# A helical minibinder against an XRE family transcriptional regulator

An isoleucine near the end of the target's last helix stood out in this site, its branched side chain surrounded by hydrophobic residues of the binder. The target was an XRE family transcriptional regulator from Hyphomicrobiales, possibly a single domain of the protein, and the binder was a helical miniprotein of 91 residues.

Target sequence: MPKYKRTKHALAIDHHVGARIHMQRVALNMSQSALAEQLGLTFQQIQKYEKGANRVGAGRLQEIANIFEVPVSFFFEGAPQSPQAKLKLPANDAASVNMIDTFLASADGQQLVEAFVAIKSVKLRRSVVQLAEQIAKGT

Starting binder sequence: SDDDEGEALMREAERRIQRTRREFARRYGDLVPEEPFAALMGRLLFSELIIYIRLAIGQISRDEAKARLRRANRRARRLFDREARRNARRQ

The two are predicted to dock like this:
């Protein structure tokens, strides 16, 4: 792979990180403008991060993690795995992680993801998500 | 009609998963500590869910799904039995 061009995997990671930023910002009832102000950025730059259009550099991501009071690893939880990274991730990313997130990062969780992405029906995907949530809550 | 069959299979999966949870809780709930119990139960129930997903999308037949469910349950019983014995030795 060219080392300066974003791979399909890197683009998927950037979109995932952006979605995690968006999710946590909304959970904290924080506007994009408020986050931008704390970072010394424009709200349009925050929009691009959240859409994955701009990659968030490691230093910037640590600043966002500090503002949100989460570890940087929070933004990578549930990220797509590359074919080369099939090894199990270390289990000790404990901040904000619930039992579902820990399971999905495991080898068993990767099997679930592989099965889930093969589902074409949106209605079936929603049924599977609901059942998975029932399982997690009852255990 | 394919969506209807997939939805029917997910309802079947839910009933199966609830039955499995009740049966293992009844058998092992007093024998296995809460933390390993939850970990083993979660692993078992998600295995059943994955089997039903593969059945619903046509990757496996009903006969293969039944065989995989039996194997998952046998493996789970061995793991729960091991944890129950470990706990008994601590008492």
């Amino acid at each position: 792979m060219p080392k300066y061009k974003r791979t399909k995997h890197a683009l998927a990671i950037d979109h995932h990180v952006g979605a995690r930023i968006h999710m946590q910002r909304v959970a904290l009832n924080m506007s994009q403008s408020a986050l931008a102000e704390q970072l010394g950025l424009t709200f349009q730059q925050i929009q691009k991060y959240e859409k994955g259009a701009n990659r968030v550099g490691a230093g910037r991501l640590q600043e966002i993690a500090n503002i949100f009071e989460v570890p940087v690893s929070f933004f990578f939880e549930g990220a797509p795995q590359s074919p080369q990274a099939k090894l199990k991730l270390p289990a000790n990313d404990a901040a904000s992680v619930n039992m579902i997130d820990t399971f999905l990062a495991s080898a068993d969780g990767q099997q679930l993801v592989e099965a889930f992405v093969a589902i074409k029906s949106v209605k079936l995907r929603r049924s599977v998500v609901q059942l998975a949530e029932q399982i997690a809550k009852g255990t | 009609s394919d969506d209807d069959e997939g939805e029917a299979l997910m309802r079947e999966a839910e009933r199966r998963i609830q039955r499995t949870r009740r049966e293992f809780a009844r058998r092992y709930g007093d024998l296995v500590p809460e933390e390993p119990f939850a970990a083993l139960m979660g692993r078992l129930l998600f295995s059943e869910l994955i089997i039903y997903i593969r059945l619903a999308i046509g990757q496996i037949s009903r006969d293969e799904a039944k065989a995989r469910l039996r194997r998952a349950n046998r493996r789970a019983r061995r793991l729960f039995d091991r944890e129950a014995r470990r706990n008994a030795r601590r008492q």

All structures and changes in binding described here were computed, and none was measured in the laboratory. Each trial made one or two replacements in the current lead, the best design up to that point, and was judged against it.

## Trial 1: Gln18Thr

Gln18, on the binder's first helix, only grazed the target's Gln134. Its replacement by threonine was predicted to be harmless, but the starting design remained the current lead. Threonine made the same faint contact, suggesting that little depended on this side chain.

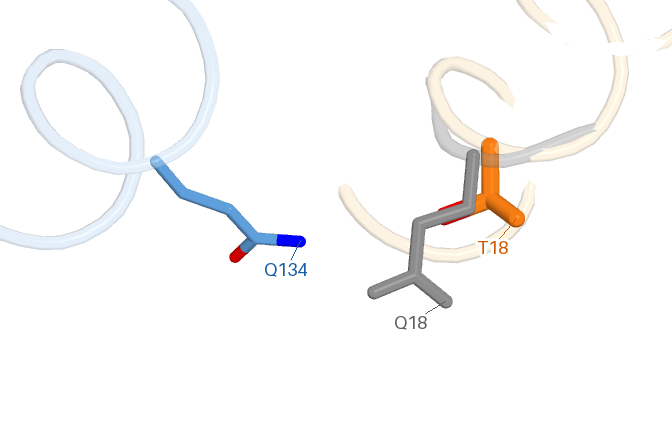
Gln18Thr, with the old binder side chain in gray, the new one in orange and the target's Gln134 in blue. Throughout, dashed lines are the polar contacts of just the one model drawn; the description keeps to bonds found in a majority of the models.

## Trial 2: Gln18Ser

The same glutamine, just within reach of the target's Gln134, was next shortened to serine. Predicted binding hardly moved, and the replacement was not kept. Serine had no lasting contact with the target, while elsewhere the binder's Asp3 settled against the target's Lys123. Position 18 again appeared peripheral.

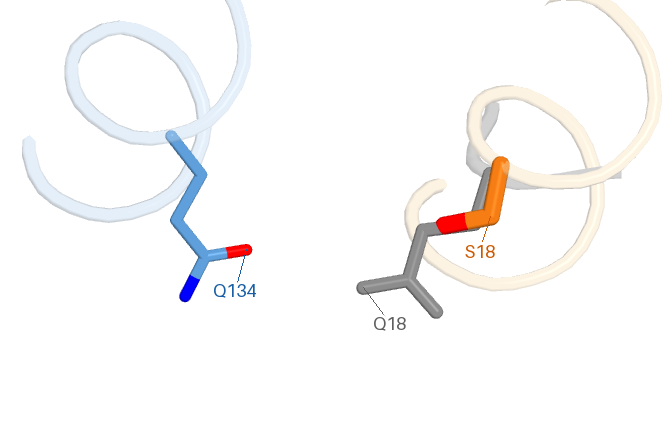
Gln18Ser beside the target's Gln134.

## Trial 3: Glu14Gln and Ala38Leu

Glu14, on the binder's first helix, lay against the target's Leu131 and hydrogen-bonded to its Gln134. It became glutamine, while Ala38, which brushed the target's Thr139 from the second helix, became leucine. The pair was expected neither to help nor to hurt and was set aside.

Gln14 preserved both contacts, as an amide can hydrogen-bond without carrying a charge. Leu38 rested on Thr139, and the binder's Glu7 lost its hydrogen bond to the target's Ser127. The effects may have been small or may have cancelled.

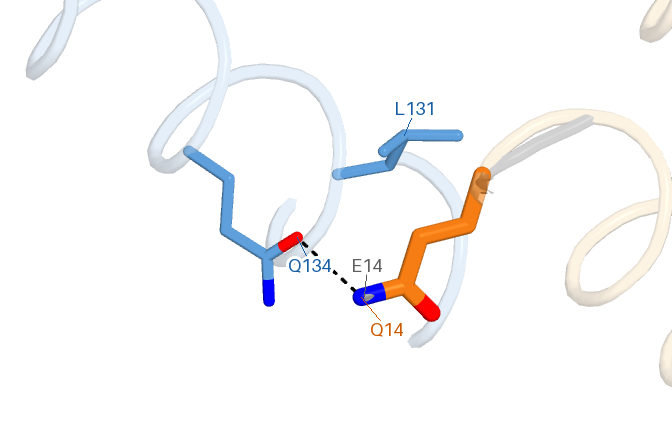
Glu14Gln with the target's Leu131 and Gln134, the old binder superimposed on the new pose.

## Trial 4: Ile53Glu

Glutamate replaced Ile53, which sat on the binder's second helix among the target's Ala115, Ile119 and Val128. The variant was predicted to bind far worse and was discarded. It could not be placed reliably on the target, so its contacts were unknown. Burying a carboxylate among nonpolar side chains would probably strip it of water without offering polar partners in return.

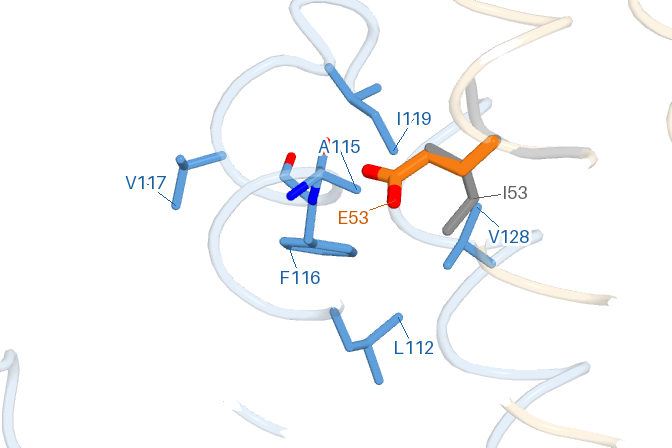
Ile53Glu, overlaid on the earlier design's pose, with target residues including Ala115, Ile119 and Val128.

## Trial 5: Gly42Met

Gly42, on the binder's second helix, made only glancing contact with the target's Thr139. With methionine in its place, the design was predicted to bind far better and became the current lead.

Met42 reached the target's Ile135 and Ala136, although the neighbouring binder residue, Met41, lost contact with Thr139. The flexible nonpolar side chain probably filled space that glycine had left empty. Methionine also favors a helical backbone more than glycine does, which may have contributed.

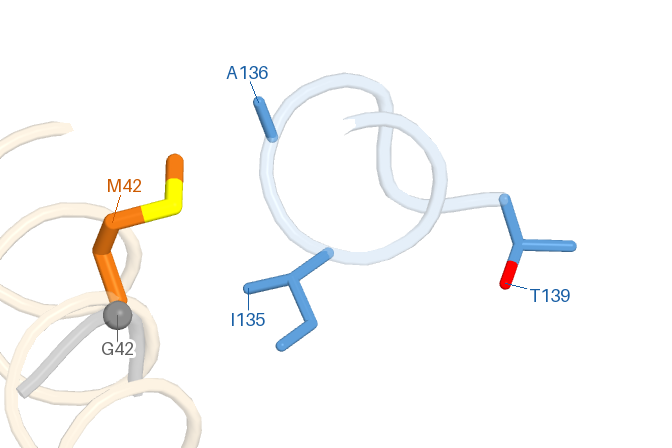
Gly42Met with the target's Ile135, Ala136 and Thr139.

## Trial 6: Leu45Ile

One turn along the binder's helix, Leu45 leaned on the target's Ile135 and was exchanged for its isomer, isoleucine. This was expected to hurt greatly, and leucine stayed.

Ile45 still touched Ile135, but the surroundings shifted. The binder's Ile17 left the target's Leu131, and Glu7 lost its hydrogen bond to the target's Ser127. The binder's Phe46 traded the target's Ala132 for Phe103, while its Arg21 gained contact with Ile135. Isoleucine branches closer to the backbone, which may have altered how the helices sat on the target.

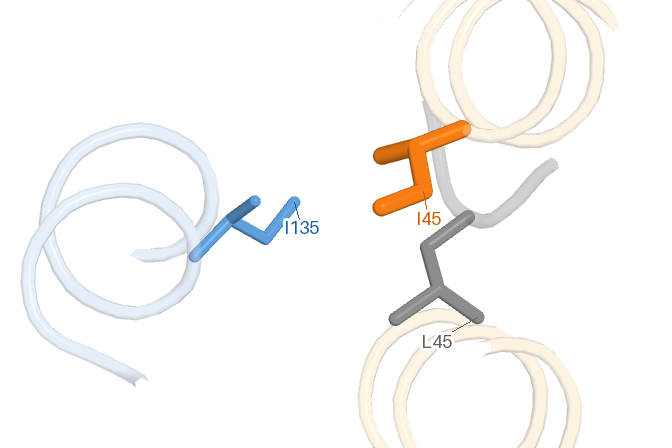
Leu45Ile against the target's Ile135.

## Trial 7: Arg43Lys and Ile53Thr

On the binder's second helix, Arg43 formed a salt bridge with the target's Asp108 and became lysine. Ile53, in contact with the target's Ala115, Ile119 and Val128, became threonine. Together the replacements were predicted to be very harmful, and neither was retained.

Lysine maintained the salt bridge, and the binder's Phe46 gained contact with the target's Phe103, but Thr53 no longer reached Val128. A smaller, more polar residue in that hydrophobic patch was the likelier cause, though the paired trial could not establish this.

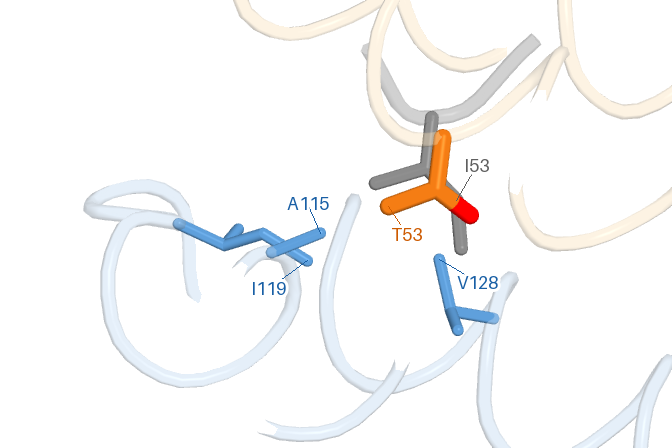
Ile53Thr with the target's Ala115, Ile119 and Val128.

## Trial 8: Met42Phe and Leu49Val

The binder's Met42, lying on the target's Ile135 and Ala136, became phenylalanine. On the same helix, Leu49, nestled against the target's Leu131, Ala132 and Ile135, became valine. The resulting design was predicted to bind much worse and was dropped. No dependable bound arrangement emerged. The rigid ring may have crowded its site, valine may have left a cavity, or both.

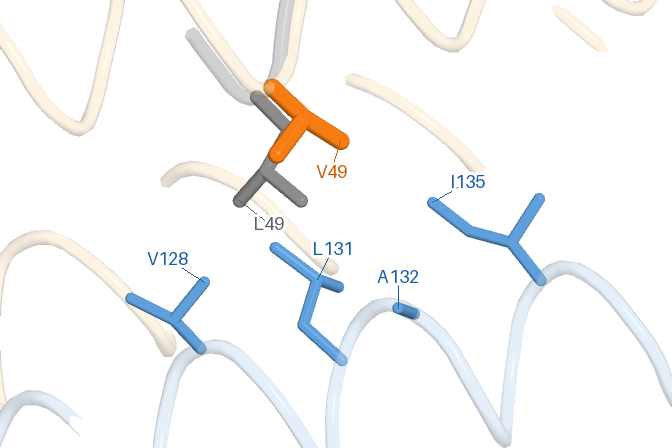
Leu49Val with the target's Val128, Leu131, Ala132 and Ile135.

## Trial 9: Arg43Glu

Glutamate reversed the charge of the binder's Arg43, the salt-bridge partner of the target's Asp108. The replacement was expected to hurt, so arginine remained. Glu43 put a negative charge close to Asp108, probably turning attraction into repulsion. A contact gained between the binder's Phe46 and the target's Phe103 did not appear to compensate.

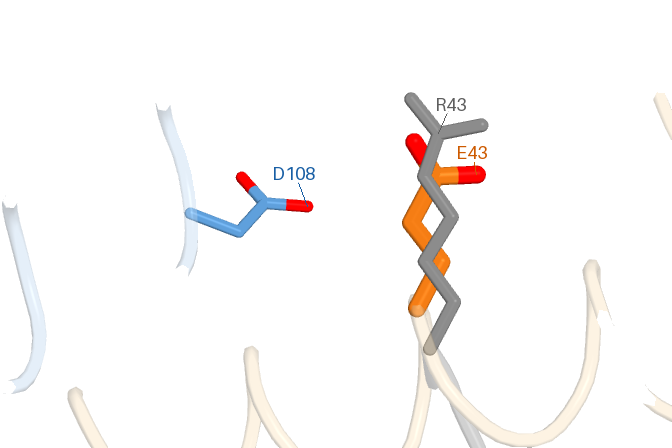
Arg43Glu beside the target's Asp108.

## Trial 10: Ala38Ser

In the current lead, the binder's Ala38 had no persistent contact with the target. Serine there was predicted to be neutral and was not carried forward. Ser38 skimmed the target's Thr139, which the binder's Met42 now touched as well. A small hydroxyl group was presumably easy to accommodate at the rim of the interface.

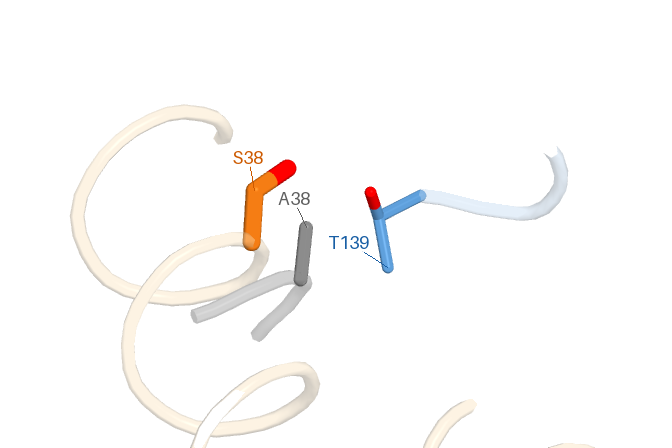
Ala38Ser near the target's Thr139.

## Trial 11: Leu49Tyr

Tyrosine took the place of the binder's Leu49, which bore on the target's Leu131, Ala132 and Ile135. Binding was predicted to be far worse, leaving the current lead unchanged. The variant's position on the target was too uncertain to assign contacts. A space suited to leucine probably could not accept a large ring tipped with a polar hydroxyl.

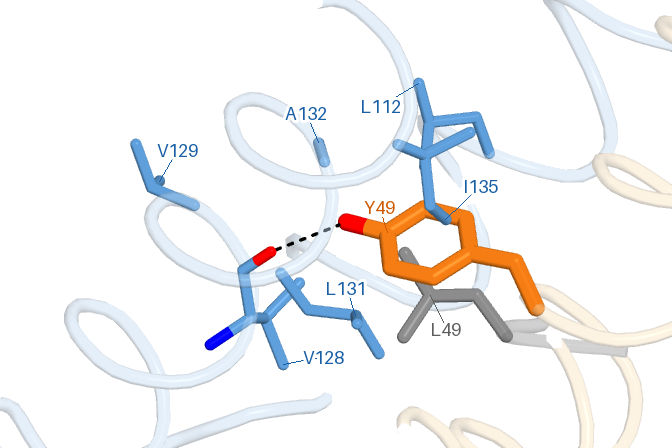
Leu49Tyr with target residues including Leu112, Val128, Leu131, Ala132 and Ile135.

## Trial 12: Glu14Leu

The binder's Glu14, which in the current lead simply rested against the target's Leu131, became leucine. This variant was predicted to bind worse and was not adopted.

Leu14 touched both Leu131 and Gln134, but the binder's first helix lost other contacts. Glu7 gave up its hydrogen bond to the target's Ser127, Met10 left the target's Leu124, and Ile17 left Leu131. The local gain seemed to have come at the expense of the fit along the helix.

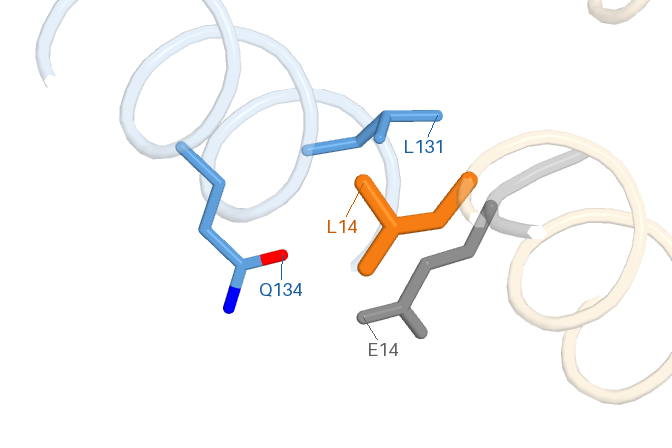
Glu14Leu with the target's Leu131 and Gln134.

## Trial 13: Glu14Asn and Ile57Phe

Asparagine replaced the binder's Glu14 beside the target's Leu131. Phenylalanine replaced Ile57, which met the target's Ala118 and Ile119 from the far end of the second helix. The combination was expected to hurt severely and was abandoned. It yielded no trustworthy model of the complex. Asparagine may have been too short or phenylalanine too bulky, but neither was tried alone.

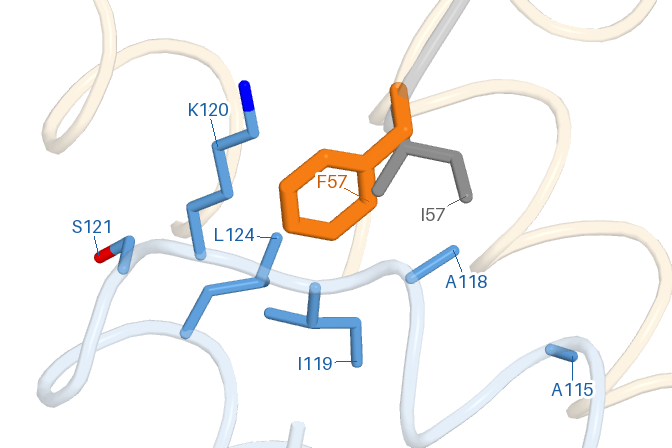
Ile57Phe, overlaid on the earlier design's pose, with target residues including Ala118, Ile119 and Leu124.

## Trial 14: Leu49Ile

The binder's Leu49, in contact with the target's Leu131, Ala132 and Ile135, was changed to isoleucine. The replacement was predicted to be very harmful, and leucine was kept. Ile49 held on to Leu131 and Ile135 but lost Ala132. Because the isomers match in size and are similarly hydrophobic, shape was the likely cause: leucine branches farther out and could reach the small alanine between its larger neighbours.

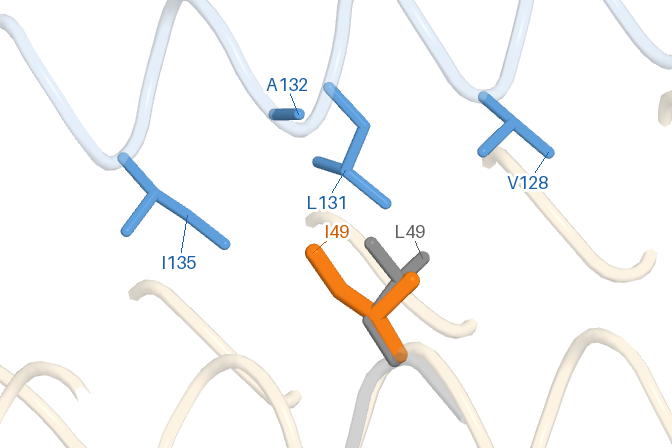
Leu49Ile with the target's Val128, Leu131, Ala132 and Ile135, the old binder superimposed on the new pose.

## Trial 15: Glu7Leu and Ile50Thr

Glu7, early in the binder's first helix, lay along the target's Lys123 and hydrogen-bonded to its Ser127. It became leucine, while Ile50, which touched the target's Gln111 and Leu112 from the second helix, became threonine. This design was predicted to bind better and took over as the current lead.

Leu7 kept the contact with Lys123 without the hydrogen bond, and Thr50 kept both its neighbours. Elsewhere, the binder's Ala38 and Met42 met the target's Met99, and Phe46 met the target's Phe103. Leucine may have suited lysine's hydrocarbon stem, and threonine the partly polar surroundings of Gln111. Neither replacement could be credited separately.

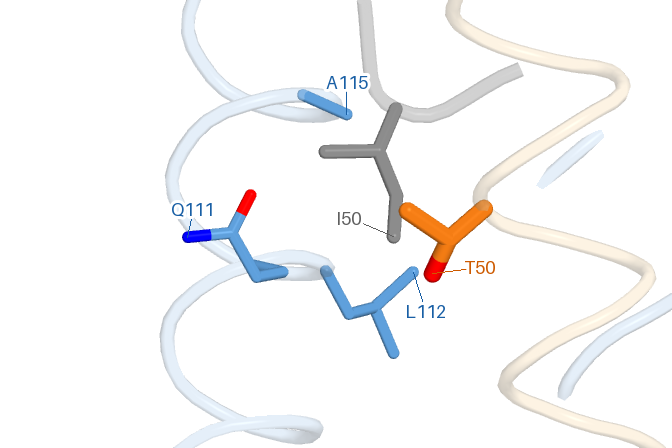
Ile50Thr with the target's Gln111, Leu112 and Ala115.

## Trial 16: Ser47Arg

Ser47, on the binder's second helix, scarcely reached the target's Asp108 and was lengthened to arginine. The replacement was expected to make little difference, and the current lead stood. Arg47 did form a salt bridge with Asp108, but the binder's Arg43 already paired with that carboxylate, so another positive charge may have been redundant.

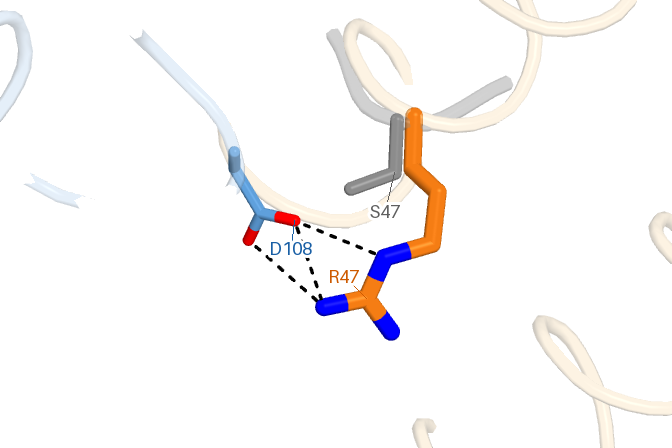
Ser47Arg beside the target's Asp108.

## The resulting design

The best design carried Gly42Met, Glu7Leu and Ile50Thr. It was predicted to bind far better than the starting design, and its interface was modelled with confidence.

Final binder sequence: SDDDEGLALMREAERRIQRTRREFARRYGDLVPEEPFAALMMRLLFSELTIYIRLAIGQISRDEAKARLRRANRRARRLFDREARRNARRQ

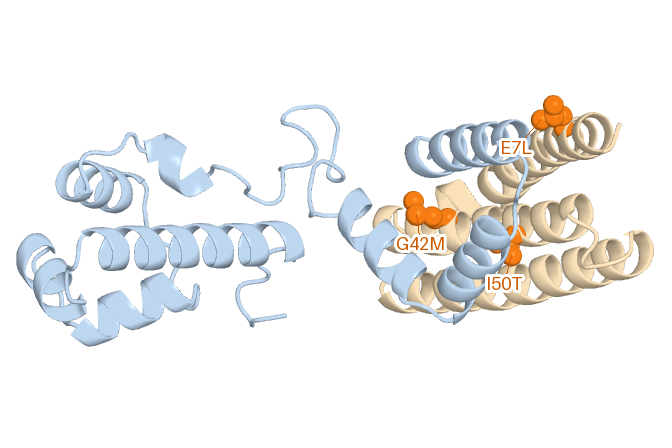
The whole final complex, with the target in pale blue, the binder in pale orange and the side chains that differ from the start as orange spheres.

## What this target wanted from a binder

The predictions favored a closely fitted hydrophobic face on the binder's second helix. Leu45, Phe46 and Leu49 gathered around the target's Ile135, while Ile53 and Ile57 covered the patch around its Ile119. Leucine was preferred to isoleucine at 45 and to both isoleucine and tyrosine at 49, and both variants with a polar residue at 53 fared poorly. On the first helix, Met10, Glu14 and Ile17 lined the target's last helix, and leucine at 14 was disfavored.

At binder position 42, the long, flexible methionine was strongly favored over glycine. In the final model it lay on the target's Met99 and Ile100, having first met Ile135 and Ala136, so its exact partners were less certain than its predicted benefit. Leucine at 7 and threonine at 50 were favored as a pair, while positions 18 and 38 tolerated the replacements tried.

Beside the hydrophobic face, the binder's Arg43 and Arg75 paired with the target's Asp108, and Arg54 paired with the target's Glu114. The predictions favored keeping a positive charge at 43 but did not reward another at 47. They argued against an acid facing Asp108, against polar groups in the hydrophobic centre, and against changing the branching of the leucines that met Ile135.